A methionine in a glycine-rich loop sits at the heart of this site on bacterial shikimate kinase, where side chains from two helices of a 93-residue minibinder gather around it. All structures and binding outcomes here are computed, and none is measured.

Target sequence: MPDPCRGGLQTHPLRAMNLLLTGFMGVGKSTIGRLLARRLGYCLLDTDTEIERQQDCTIADIFRDAGEIRFRDLETRLLESLQSVQNTIIATGGGMVVREQNRALMQSLGKRVYLRTPPAHLIGRLSRDKHRPLLHQGEETPEQRVTRLLNEREPIYMEAEVVVDTQHLTPAQTATEIIRKL

Starting binder, the first incumbent: GKESLKPIMDKVVAETESDKKRVEQLRNSSVELIGDYAYLKGENGKELMRGEKKKGQSDSDFIFDFIILIFESFLSEALADQAVSALIDLLKQ

This is the structural model for those sequences.
């Protein structure tokens, strides 16, 4: 399994700038990451996949055998191990930004790119003619709950050096916009 | 209370072996609320995750937020989309 992303294996005339894709689940980080990697001649690294590869087991196994804290520690250790990586698109797991230590490690790795998407776009559902949710009248709808949760995360995501609103962009247009804002 | 994740995970389609294993583990898991804490428990009763309710938060909002956090932490991006959609659909029934 070739991994040309480890420094020194290939000569690249481009900057040694990494890009870290962040954002709520469902924003298309992997799809956009692949497009960016192709256009920039960068490698693509998905943090969840890389943890599974390094541990030789699934994230499900890690949670079962060692629990969530171990997984979060592995996320931090991965970021520490990547400090010499160059010319790489890093698609981050959705919870990776929450730990402050991880945010500092990301900043040292390269530019963070927040893929900002409205909750309705993430869910892909219209429910204006649907009955009220099973939960009681006066409580939030499921869509409102997702919106509230995303708004709570927004300040953390907005720490990114690059922010792209993806609502009206295709993945290809999003990749173009990211490159323009670099 | 206790809430099985099986109805949600039965609606999620995984293609890779890693994703199938993630889906199956959650399919066999439940969420339990005890006091101000929620627990994701695996099929053997082992705690996989826990969360603490925010001051003033209703139990239903807390459980919803915790389940979303589970999907975010445990599932790939594509699977999480399916799981959230399934959850929304089930809650609208």

Each design makes one binder mutation in the incumbent, the best design so far, and replaces it only by ranking higher.

## Design 1: Arg50Val

Here Arg50Val lowers predicted binding. Arg50, on binder strand 4, only grazes target Glu68, yet with valine the binder cannot be placed reliably. So faint a contact does not explain the loss.

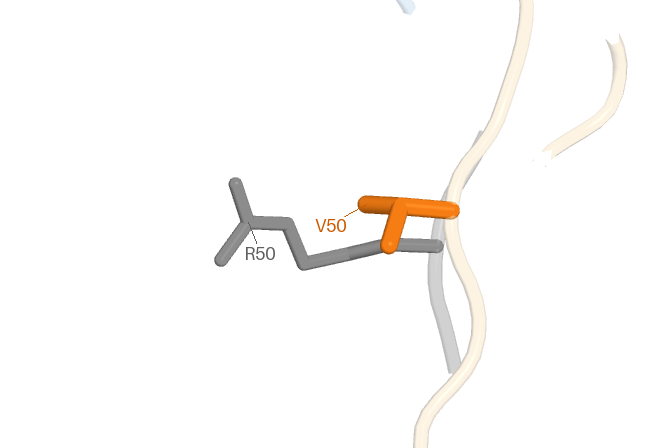
Arg50Val, with the old side chain gray and the new one orange; target residues, blue in other close-ups, are too distant to appear. Only one of the repeated predictions is pictured each time, with dashes for its possible hydrogen bonds; the description keeps to bonds found in a majority of the models.

## Design 2: Gln25Trp

With Gln25Trp, the binder's modelled hold is neither tighter nor looser. Gln25, on helix 2, rests against target Ala60. Tryptophan keeps that contact and also reaches target Arg64, but the extra reach brings no clear benefit, and glutamine stays.

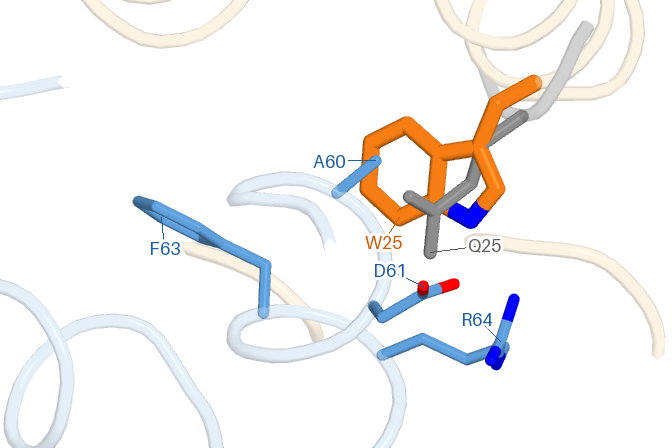
Gln25Trp beside target Ala60, Asp61, Phe63 and Arg64.

## Design 3: Ser73Arg

Predicted affinity after Ser73Arg stands below the incumbent's. Ser73, on helix 3, hydrogen-bonds to target Arg72, whereas the mutant complex is too uncertain to read. Arginine probably crowds this spot and sets one positive charge against another.

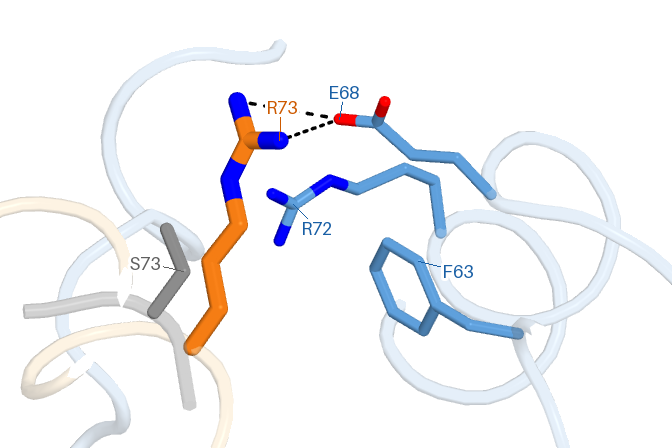
Ser73Arg with target Phe63, Glu68 and Arg72.

## Design 4: Asp61Tyr

Asp61Tyr lowers computed binding. The binder's Asp61, on helix 3, forms a salt bridge with target Arg145, though it also lies near the like charge of target Glu140. Tyrosine yields no trustworthy arrangement. Giving up the bridge and adding bulk may cost more than relieving the repulsion saves.

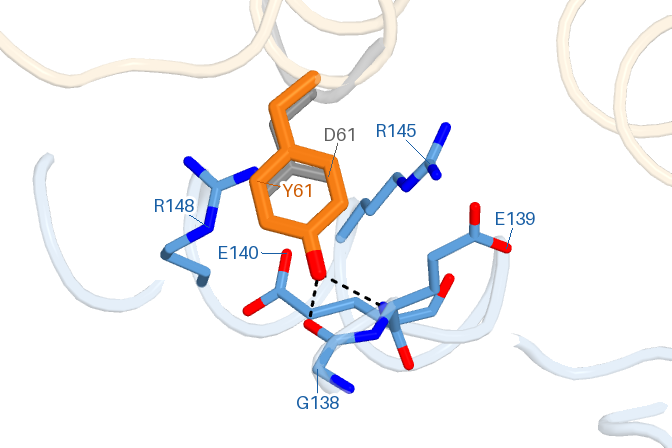
Asp61Tyr near target Glu139, Glu140, Arg145 and Arg148.

## Design 5: Glu72Asp

The mutation is Glu72Asp, and the predicted hold is looser. From helix 3, Glu72 lies against target Met25 and Gly94 and pairs with target Arg153. With aspartate, the binder's placement becomes uncertain. The charge is unchanged but the side chain is one carbon shorter, which suggests that reach matters.

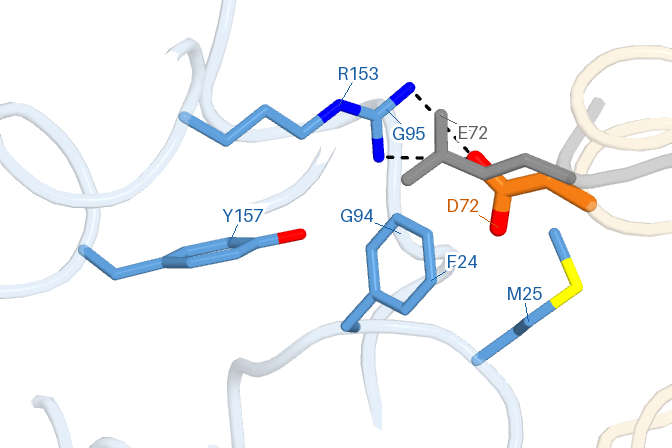
Glu72Asp among target Met25, Gly94, Arg153 and Tyr157.

## Design 6: Phe64Ser

Modelled affinity after Phe64Ser falls below the incumbent's. The ring of Phe64, on helix 3, leans on target Arg145 and Val146, while the serine variant has no dependable fit. A small polar group is presumably unable to cover the valine and the nonpolar stem of the arginine.

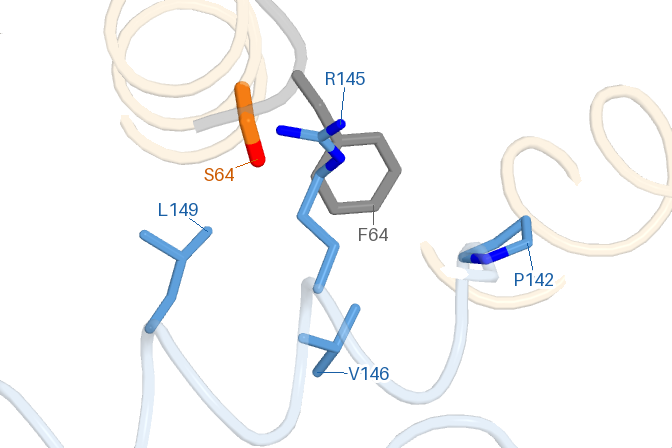
Phe64Ser with target Pro142, Arg145, Val146 and Leu149.

## Design 7: Ser60Phe

Here Ser60Phe weakens predicted binding. Ser60, on helix 3, hydrogen-bonds to target Glu139 and Arg145. The mutant's contacts cannot be assigned with confidence, but phenylalanine lacks the hydroxyl for those bonds and may be too large for this polar spot.

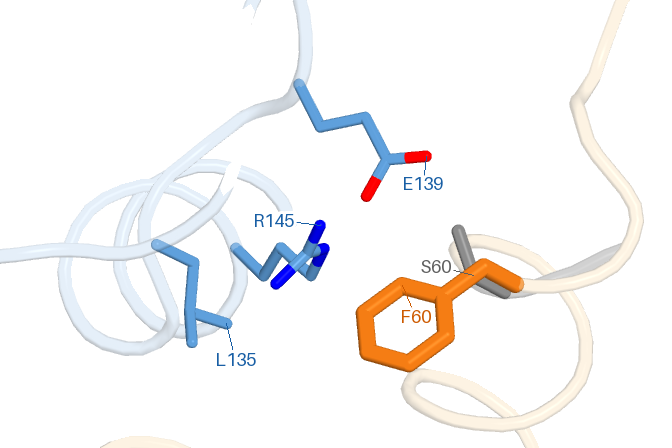
Ser60Phe beside target Leu135, Glu139 and Arg145.

## Design 8: Asp81Leu

With Asp81Leu, the computed hold is tighter. Asp81, on helix 4, touches target Gly26 and hydrogen-bonds to its backbone. Leucine gives up the bond, still touches Gly26 and adds target Leu122. Elsewhere, binder Leu48 loses contact with target Phe63. A nonpolar side chain probably suits the neighbourhood of Leu122 better than a charged one. This design becomes the incumbent.

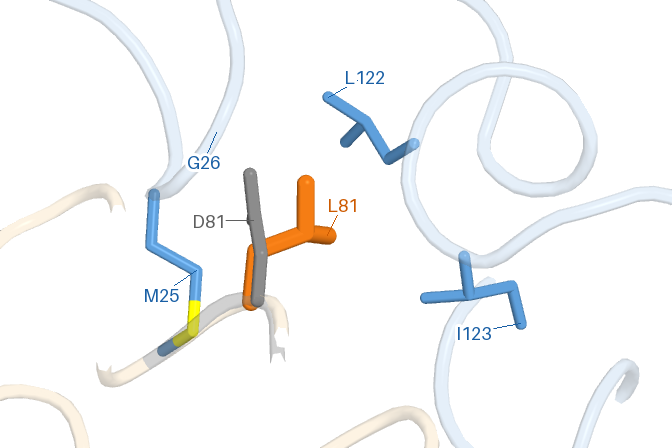
Asp81Leu among target Met25, Gly26, Leu122 and Ile123.

## Design 9: Leu69Asp

Expected affinity after Leu69Asp stands below that of the new incumbent. Leu69, on helix 3, just brushes target Arg153, and aspartate forms a salt bridge with it. The added bridge does not explain the result. One possibility is that it fails to repay the cost of drawing a charge out of water near binder Asp65 and Glu72.

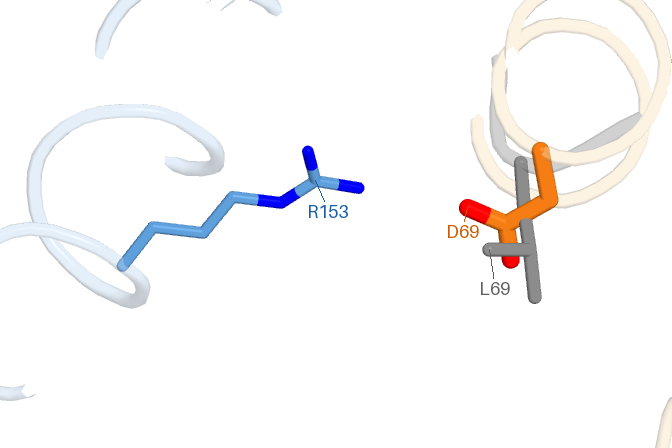
Leu69Asp next to target Arg153.

## Design 10: Phe74Ile

Here Phe74Ile keeps predicted binding about steady. In the incumbent, Phe74 on helix 3 sits against target Phe63, while isoleucine meets target Ala60 instead. One nonpolar contact seems to be traded for another of similar worth, and phenylalanine stays.

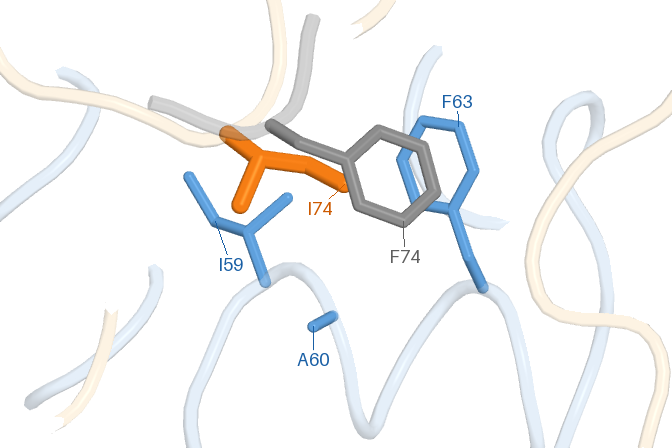
Phe74Ile with target Ile59, Ala60 and Phe63.

## Design 11: Glu77Leu

The mutation is Glu77Leu, and the modelled hold is far looser. Glu77, on helix 4, nestles into the target's glycine-rich loop beside Met25, hydrogen-bonding to the backbone of Gly26, Val27, Gly28 and Lys29. The leucine variant finds no convincing position. Such a row of backbone amides typically cradles an anion, so the carboxylate is probably an anchor that leucine cannot replace.

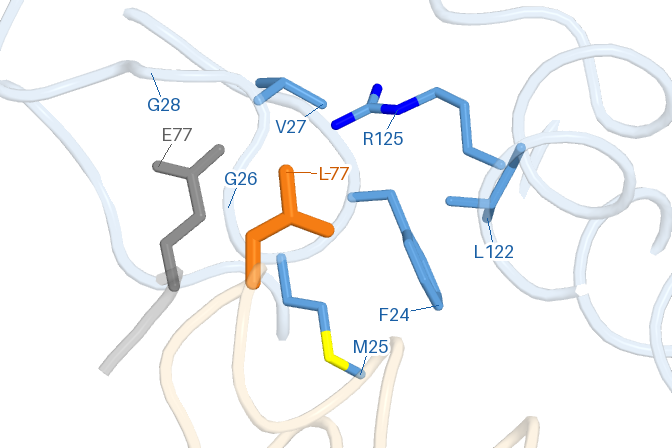
Glu77Leu at target Met25, Gly26, Val27 and Gly28.

## Design 12: Gln25Leu

Predicted affinity after Gln25Leu stands above the incumbent's. Binder Gln25 touches target Ala60 and, in this background, hydrogen-bonds to its backbone. Leucine keeps only the packing. Since tryptophan made little difference in the starting binder, a moderately sized nonpolar group may fit best, though the contacts alone do not show why. Gln25Leu is carried forward with Asp81Leu.

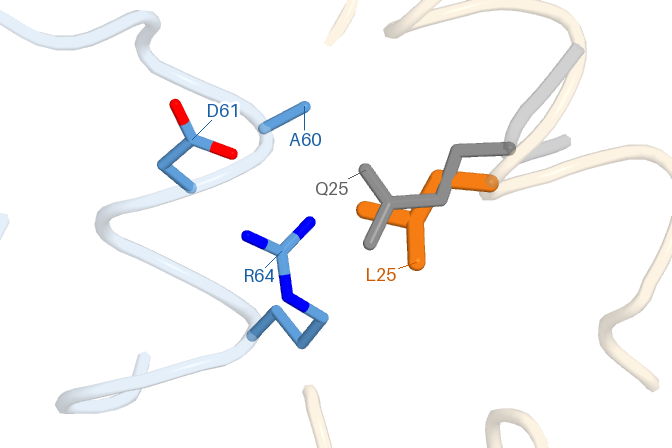
Gln25Leu beside target Ala60, Asp61 and Arg64.

## Design 13: Phe74Ile

Made on the Gln25Leu/Asp81Leu incumbent, Phe74Ile greatly raises predicted binding. Both the old and new side chains contact target Phe63. Binder Lys46 gains a hydrogen bond to the backbone of target Asp65, while binder Leu81, Val84 and Ser85 lose their contacts with target Leu126. These shifts do not readily account for so large a gain.

The only sequence difference from design 10 is leucine at binder position 25. Positions 25 and 74 face the same target helix, so leucine and isoleucine may settle against it better as a pair. The incumbent now carries all three mutations.

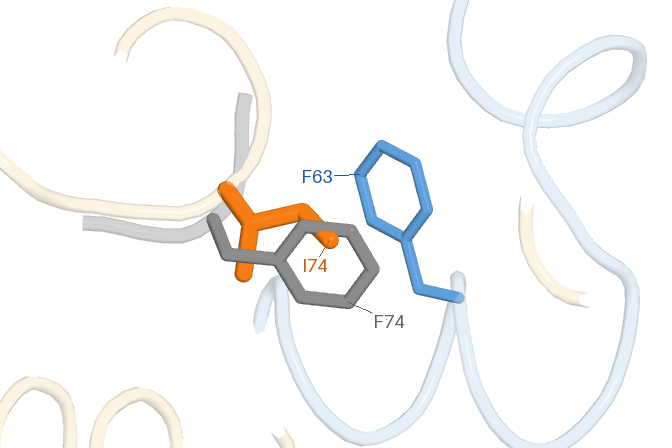
Phe74Ile next to target Phe63.

## Design 14: Asp19Glu

With Asp19Glu, the expected hold is neither tighter nor looser. Neither side chain at this helix 2 position makes a lasting target contact. Elsewhere, binder Asp65 switches its salt bridge from target Arg148 to Arg153, binder Asp61 meets target Leu149, and binder Lys54 parts from target Glu152. These changes may roughly cancel, and the mutation is not kept.

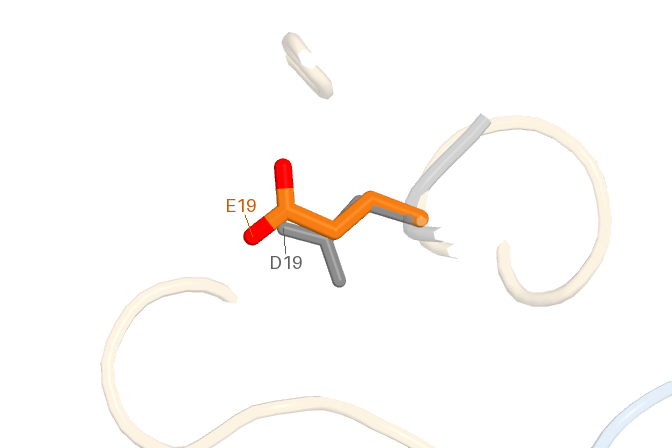
Asp19Glu, with no target residue near enough to be drawn.

## Design 15: Glu77Tyr

Computed affinity after Glu77Tyr stands far below the incumbent's. Tyrosine retains contact with target Met25 but none of glutamate's hydrogen bonds to the target backbone from Gly26 to Lys29. Binder Lys46 also loses its bond to the backbone of target Arg64. As with leucine, the likely lesson is that packing cannot substitute for an anion in this loop.

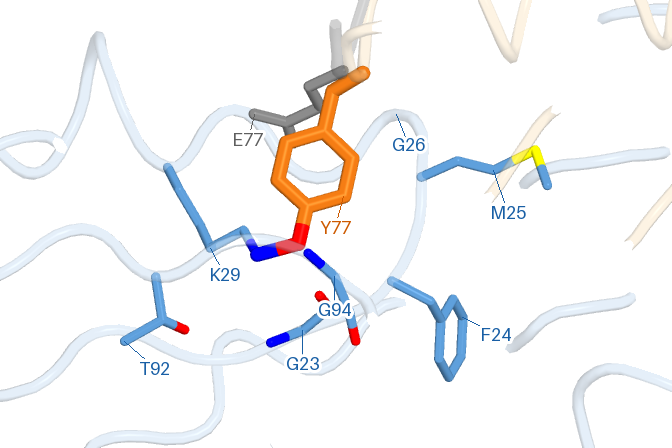
Glu77Tyr among target Met25, Gly26, Lys29 and Gly94.

## What the target wants

The best design overall is design 13, Gln25Leu/Phe74Ile/Asp81Leu, which has a confidently modelled interface and is predicted to bind far better than the start.

Its sequence: GKESLKPIMDKVVAETESDKKRVELLRNSSVELIGDYAYLKGENGKELMRGEKKKGQSDSDFIFDFIILIFESILSEALALQAVSALIDLLKQ

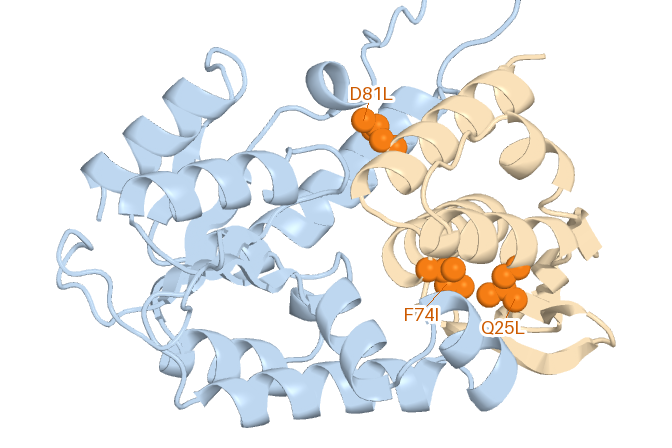
The final complex, with the target pale blue, the binder pale orange and the Gln25Leu/Phe74Ile/Asp81Leu side chains as orange spheres.

Above all, the predictions favor glutamate at binder position 77, bonded to the backbone of the target's glycine-rich loop. Along binder helix 3, they favor a glutamate at 72 long enough to reach target Arg153, an aspartate at 61 near target Arg145 and Arg148, small hydrogen-bonding serines at 60 and 73, and a large nonpolar ring at 64 against target Val146.

They also favor medium-sized aliphatic side chains: leucine at 81 beside target Leu122, leucine at 25 against target Ala60, and isoleucine at 74 against target Phe63, which helps only once Leu25 is present.

The changes to avoid are uncharged replacements for Glu77, bulk in place of those serines or binder Asp61, and smaller side chains at 64 or 72. Even light contacts deserve care, since valine at 50 and aspartate at 69 both weaken predicted binding, the latter despite adding a salt bridge.